# Fitting a helical minibinder to a phage head closure protein

The surface this binder covers is made mostly of strands, with aromatic and other nonpolar side chains set among threonines and charged residues. It belongs to a phage head closure protein from Bacillus, and the sequence shown may be one domain of it.

Target: MNPAEFNTRITIFKVQNQKDPKTKLPTKTTEFLTKTWAEVIDTSAKMFLQAAAAHLEYATLIKIPYIRNVKIKSGYEVEFEGIMYTIELVKPDLKTKKSIILQCKEVV

The binder has 89 residues and meets the target with two helices.

Starting design: NDVENMSPGAKAARKAELIKELRALKVLKLKLFKRAKSLDDQIEAIEKEGGGDQARKAELQKQEQATLAEIVKNLDEIYRTQAQIKALN

Predicted complex (target, then binder):
């Protein structure tokens, strides 16, 4: 792990669908999963607009080191600097295989 | 007790209440994440000093765990409020 590349502190939450016991409406619940250092890639608004216009993914890429005994899945959420993201896809980093890439979309 | 049985006026009034609650929950969300970051920064500073004041570090970690519990509760309340708003559309 190269600490100079991983300069952003993020928090990851486990998110599950459930039925609210009071209202019986479908909702979500959260659970703290982990905090880790990350590299945030491709957060430019220009890239989001271009991806949306071309029907491509308009995603924020977040690179983290592999974390033993922590399973990160699509549908979980990430926070950094007050902004929440939903993880759409979890990919291995093809270069190093010691990190993973979270393909995320900002929660509005 | 179905949302289907509410008048349009009752739905609008309830929706306005829920939107106000959601805004307050989102303000609290920002405050809680700022507190969590401040706690993380303080813990990291002690760790970089080579262990520094261990009693201070332990107190900060306790406060961080409490803040994370508040964050989870806040996020769950946001989700529940959003679901109720959606049901009134």
């Amino acid at each position: 792990m190269n600490p100079a590349e991983f300069n952003t502190r993020i928090t990851i939450f486990k998110v599950q669908n459930q039925k609210d016991p009071k209202t019986k409406l479908p909702t979500k619940t959260t659970e703290f999963l982990t905090k880790t250092w990350a590299e945030v890639i491709d957060t430019s608004a220009k890239m989001f607009l271009q991806a949306a216009a071309a029907h491509l993914e308009y995603a924020t890429l977040i690179k983290i080191p592999y974390i033993r005994n922590v399973k990160i899945k699509s549908g979980y959420e990430v926070e950094f600097e007050g902004i929440m993201y939903t993880i759409e896809l979890v990919k291995p980093d093809l270069k190093t295989k010691k990190s993973i890439i979270l393909q995320c979309k900002e929660v509005v | 007790n179905d949302v289907e049985n509410m008048s349009p006026g009752a739905k609008a009034a309830r929706k306005a209440e829920l939107i106000k609650e959601l805004r307050a929950l989102k303000v609290l969300k920002l405050k809680l994440f700022k507190r969590a970051k401040s706690l993380d920064d303080q813990i990291e500073a002690i760790e970089k000093e080579g262990g520094g004041d261990q009693a201070r570090k332990a107190e900060l970690q306790k406060q961080e765990q409490a803040t994370l519990a508040e964050i989870v509760k806040n996020l769950d309340e946001i989700y529940r409020t959003q679901a109720q708003i959606k049901a009134l559309n």

All structures and outcomes here are computed rather than measured, so real binding may differ. Each design makes swaps in the template, the best binder so far.

## 1. D40->L/V72->I

What happens with D40->L/V72->I, one swap in each helix? The pair is predicted to destabilize the complex severely. In the template, D40 forms a salt bridge with target K35, while V72 rests against target F13 and E31. Leucine removes the charge and isoleucine adds bulk, but the variant has no reliable pose to show which matters.

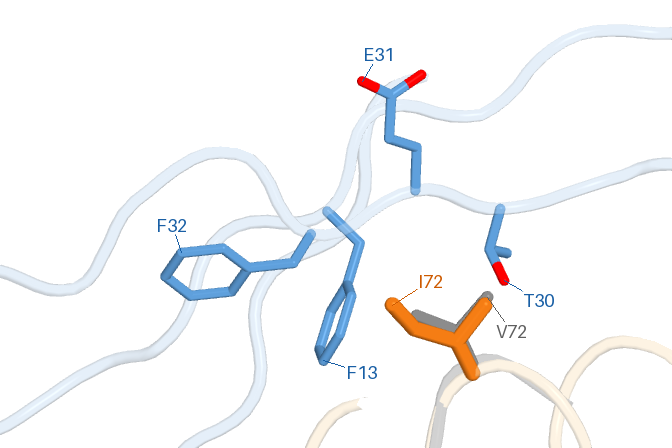
V72->I overlaid on the template's pose, with the old side chain gray, the new one orange, and target F13, T30, E31 and F32 blue. These views use one predicted model apiece and draw its polar contacts as dashes; some don't hold up in repeat predictions, and the text doesn't count them.

## 2. D40->L/D76->N

How does the same leucine fare in D40->L/D76->N? Predicted affinity increases, and this becomes the template. L40 trades the salt bridge to target K35 for packing against target R9, which also gains a salt bridge to binder E44. On helix 2, N76 keeps the hydrogen bond to the backbone of target T30 but loses the one to its side chain.

Neither swap can take sole credit, though leucine's acceptability here casts suspicion on V72->I in design 1.

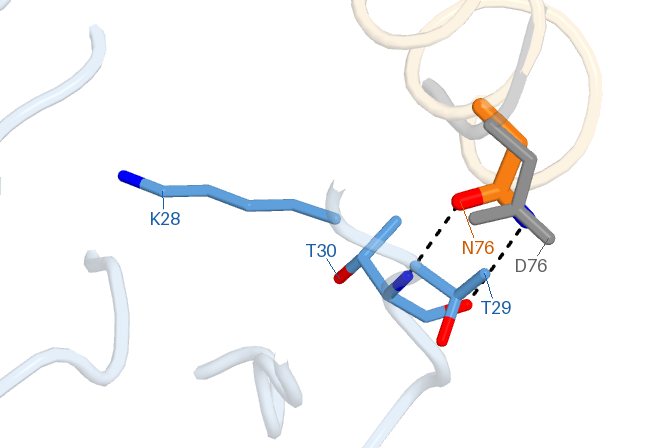
D76->N beside target K28, T29 and T30.

## 3. V72->Q/N76->Q

Does helix 2 accept V72->Q/N76->Q? The modelled interaction gets much weaker, and the binder cannot be placed with confidence. V72 sits against target F13, T30 and E31, where a long polar group may fit poorly. Glutamine at 76 keeps the amide but may overshoot the target's backbone.

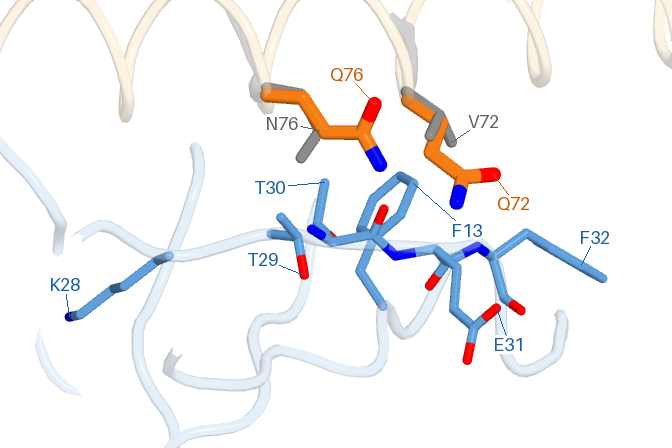
V72->Q/N76->Q on the template's pose, near target F13 and K28 through F32.

## 4. F33->K

What does F33->K do on helix 1? It is predicted to be strongly deleterious. The template's ring lies against target F13, E79, G82 and M84, and with lysine no dependable pose emerges. Although target E79 offers an opposite charge, this patch seems to need a broad nonpolar partner.

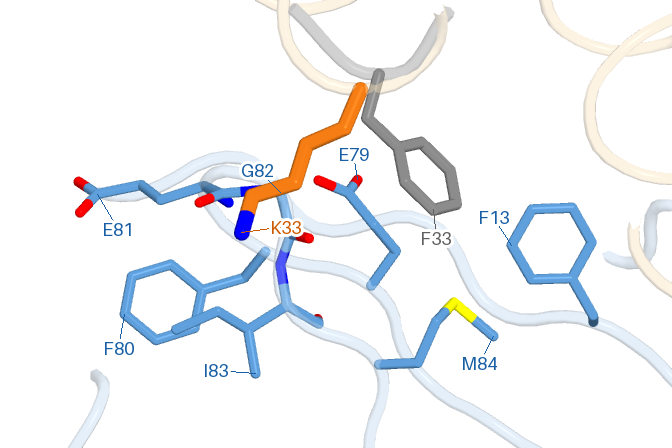
F33->K on the template's pose, facing target F13, E79, G82 and M84.

## 5. R80->N/A83->Q

What about R80->N/A83->Q, toward the end of helix 2? Predicted affinity decreases sharply, leaving the binder's position uncertain. R80 forms a salt bridge with target D20 that neutral asparagine cannot reproduce. A83 tucks against target T27, where glutamine may be too large. Either could explain the drop.

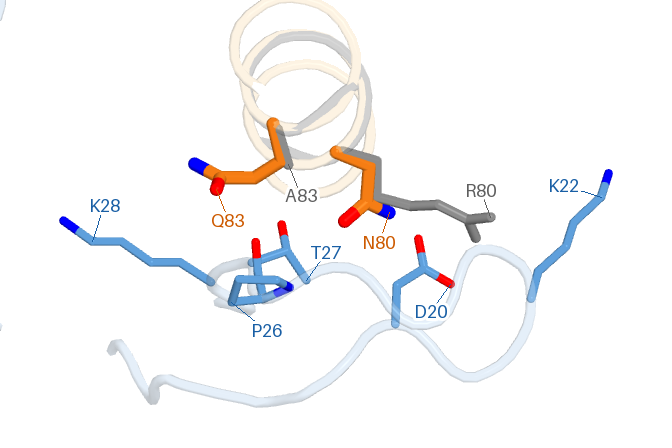
R80->N/A83->Q on the template's pose, near target D20, P26 and T27.

## 6. E44->F/L68->F

How do the aromatic rings of E44->F/L68->F perform? The design underperforms in silico by a wide margin. F44 still touches target W37 but gives up the salt bridge to R9. On helix 2, L68 contacts target F13 and F32, whereas F68 meets T11, F13 and K35. Both the lost charge pair and the shifted packing are plausible costs.

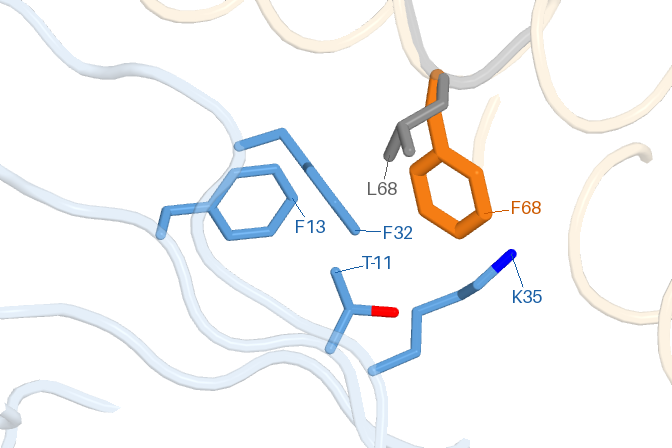
L68->F from the double swap, among target T11, F13, F32 and K35.

## 7. L68->F

And L68->F alone? Again the modelled interaction gets far weaker. The ring leaves target F13 and F32 for T11 and K35, and binder A83 loses touch with target T27. This swap suffices for a large loss, probably because leucine fits against the target's aromatics in a way the rigid ring cannot.

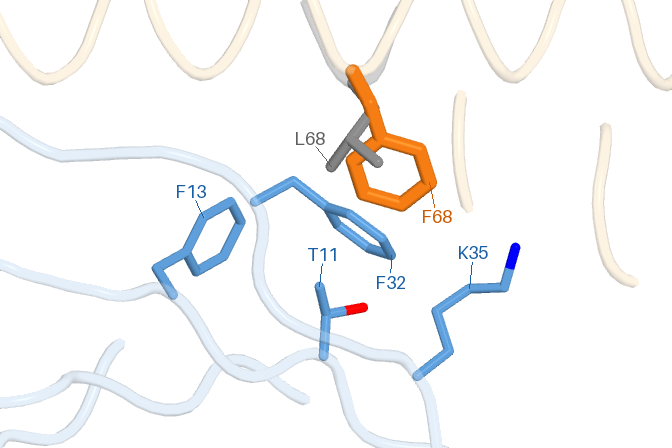
L68->F alone, with target T11, F13, F32 and K35.

## 8. L40->V/E77->A

What comes of shortening side chains with L40->V/E77->A? The combination is predicted to destabilize the complex greatly. V40 only grazes target R9, and binder E44 loses its salt bridge to that arginine. Leucine's reach may help hold R9 in place. Binder position 77 has no lasting target contact in either form, though an indirect effect remains possible.

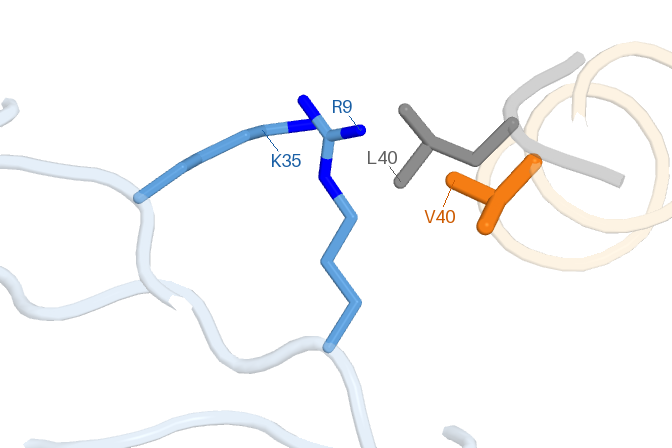
L40->V next to target R9 and K35.

## 9. K29->R

Does K29->R, which keeps the charge on helix 1, matter? It is predicted to stabilize the complex and is carried into the new template. Lysine has no consistent partner, but arginine lies against target M84, perhaps helped by its length and flat guanidinium group. Binder K26 also gains a hydrogen bond to the backbone of target V108, and binder Y79 gains packing against target E77.

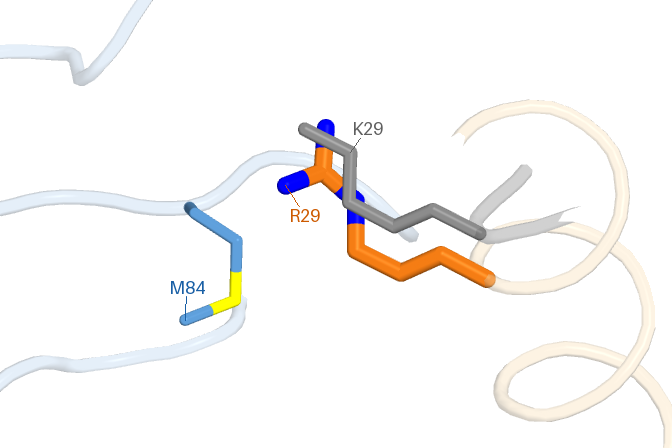
K29->R beside target M84.

## 10. E44->D/N76->D

What if aspartates come in through E44->D/N76->D? Predicted affinity decreases steeply, with no trustworthy pose. E44 pairs with target R9 and leans on target W37, and a shorter acid may reach neither. D76 restores the starting residue, which can hydrogen-bond to target T30, so position 44 is the likelier cause, though it is not tested alone.

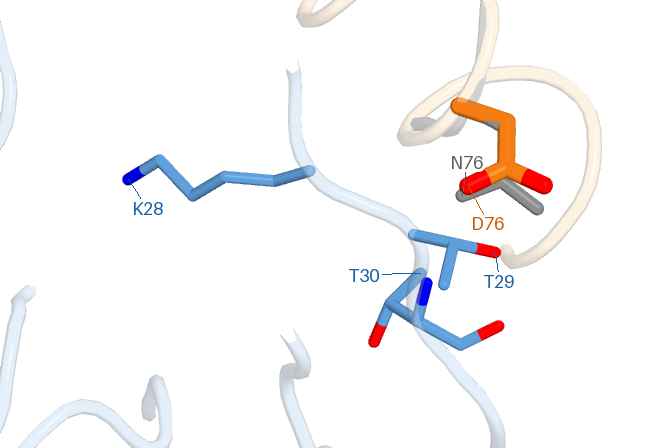
N76->D on the template's pose, along target K28, T29 and T30.

## 11. I71->G/V72->N

How does the middle of helix 2 respond to I71->G/V72->N? The pair is predicted to be highly deleterious, and the binder's placement becomes unclear. Both original residues cover target F13. Glycine removes a side chain and tends to loosen helices, while asparagine brings a polar amide, so the loss probably reflects poorer nonpolar packing, a less stable helix, or both.

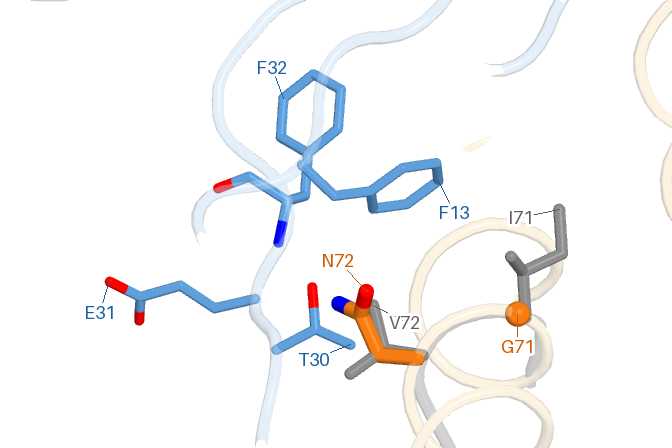
I71->G/V72->N on the template's pose, opposite target F13, T30, E31 and F32.

## 12. K37->A

What is the effect of K37->A on helix 1? It is predicted to be neutral, so the template stays. Lysine and alanine both merely brush target R9, suggesting that the long charged side chain contributes little.

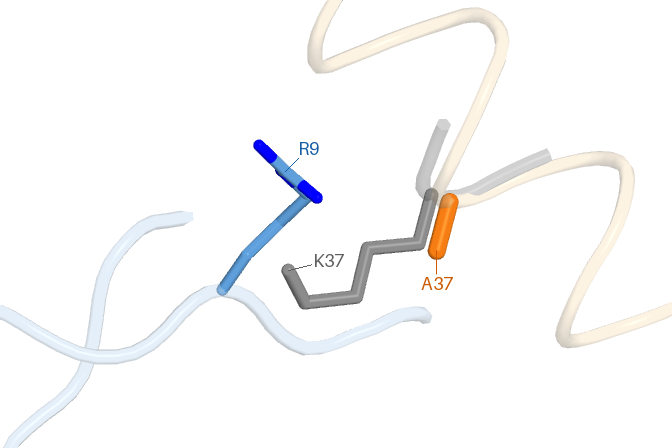
K37->A near target R9.

## 13. A55->G

Does A55->G, early in helix 2, make a difference? Predicted affinity hardly moves, and the swap is not kept. Neither residue steadily touches the target. Binder L30 picks up a contact with target G82, without evident benefit.

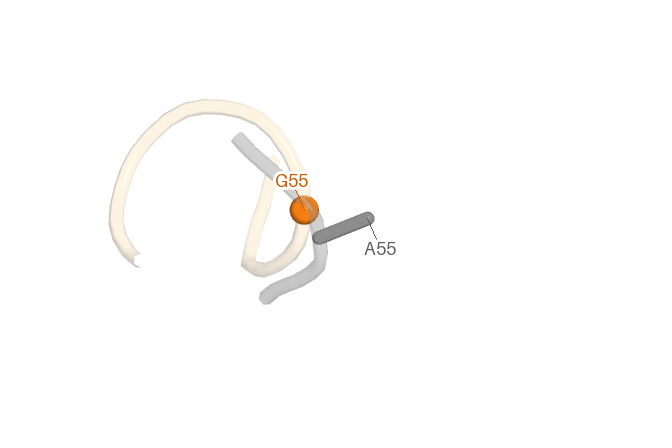
A55->G, with no target residue close enough to draw.

## 14. E64->L/A83->S

What follows from E64->L/A83->S, far apart on helix 2? The modelled interaction gets dramatically weaker, and no convincing pose remains. Leucine cannot keep E64's salt bridge with target K35. Serine adds a hydroxyl where A83 meets target T27, and it favors helices less than alanine does. This design cannot separate the two effects.

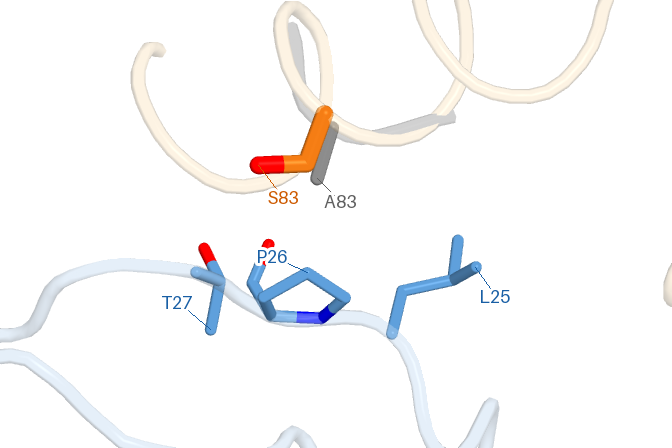
A83->S on the template's pose, by target L25, P26 and T27.

## 15. N1->S/Q84->M

How does N1->S/Q84->M, near the two ends of the chain, compare? It roughly matches the template in silico and is set aside. Binder position 1 has no regular partner, and methionine, like glutamine, only skims target L25. The contact between binder L30 and target G82 reappears, again without a clear gain.

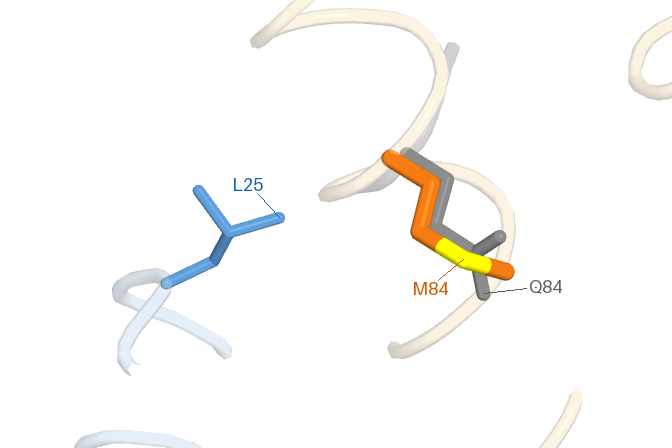
Q84->M near target L25.

## 16. N1->S

What does N1->S do by itself? The modelled interaction is essentially unchanged, and the template keeps N1. Neither residue at this loop position engages the target. Together with design 15, this suggests that Q84->M also has little effect.

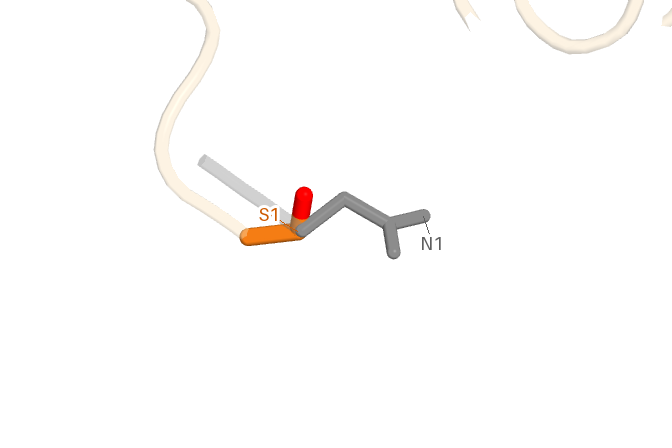
N1->S, with no target residue in drawing range.

## 17. A36->M/E64->Y

What do the larger side chains of A36->M/E64->Y bring? They are predicted to be neutral and are not adopted. On helix 1, M36 lightly touches target T11 and E79, where alanine has no steady contact, and binder L30 again meets target G82. Y64 replaces the salt bridge to target K35 with packing against it.

That salt bridge therefore seems replaceable, at least here. The loss in design 14 could come from S83, or from leucine being a poorer substitute than tyrosine.

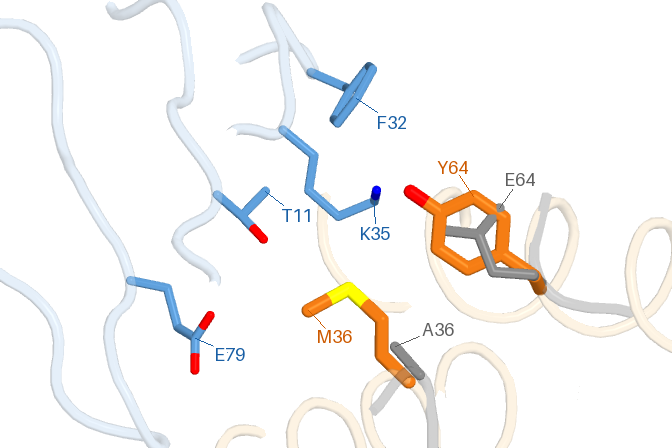
A36->M/E64->Y with target T11, F32, K35 and E79.

## 18. R29->A/L75->V

What results from R29->A/L75->V, which trims both helices? The design heavily underperforms in silico, and its pose is unresolved. R29 and L75 both contact target M84, and L75 also reaches target F13 and T30. Shortening both probably leaves this patch poorly covered, although each swap's share is unknown.

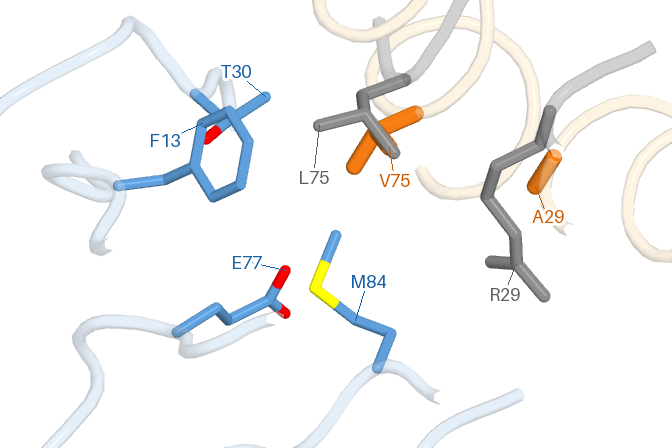
R29->A/L75->V on the template's pose, around target F13, T30, E77 and M84.

## What this target wants from a binder

The best overall is design 9, carrying K29->R/D40->L/D76->N. It far outperforms the starting design in silico, and its interface is predicted with confidence.

Final design: NDVENMSPGAKAARKAELIKELRALKVLRLKLFKRAKSLLDQIEAIEKEGGGDQARKAELQKQEQATLAEIVKNLNEIYRTQAQIKALN

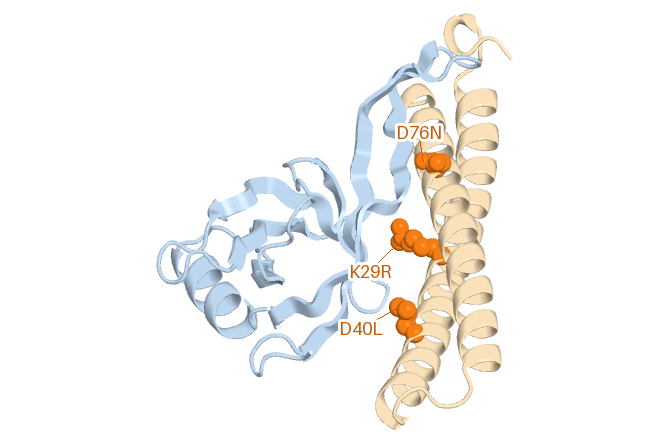
The final complex, with the target pale blue, the binder pale orange and the side chains from K29->R/D40->L/D76->N as orange spheres.

The predictions favor a closely fitted nonpolar core over target F13, F32 and M84. The binder supplies an aromatic F33 and aliphatic L68, I71, V72 and L75, with arginine preferred to lysine at 29.

Around target R9, they favor leucine at binder position 40 and glutamate at 44, with binder D41 also forming a salt bridge. Along helix 2, N76 hydrogen-bonds to the backbone of target T30, Y79 hydrogen-bonds to target T27 and E77, R80 pairs with target D20, and the small A83 fits against target T27. Binder position 64 can meet target K35 with glutamate or, alongside M36, tyrosine. Most of these preferences rest on paired swaps, and binder D41 and Y79 are never varied.

The clearest things to avoid, according to the predictions, are lysine at binder position 33 and phenylalanine at 68. Paired swaps also argue against shortening 40, 44, 71, 75 or 80, and against larger or more polar residues at 72 and 83. The swaps tried at 1, 37, 55 and 84 leave predicted affinity about where it is.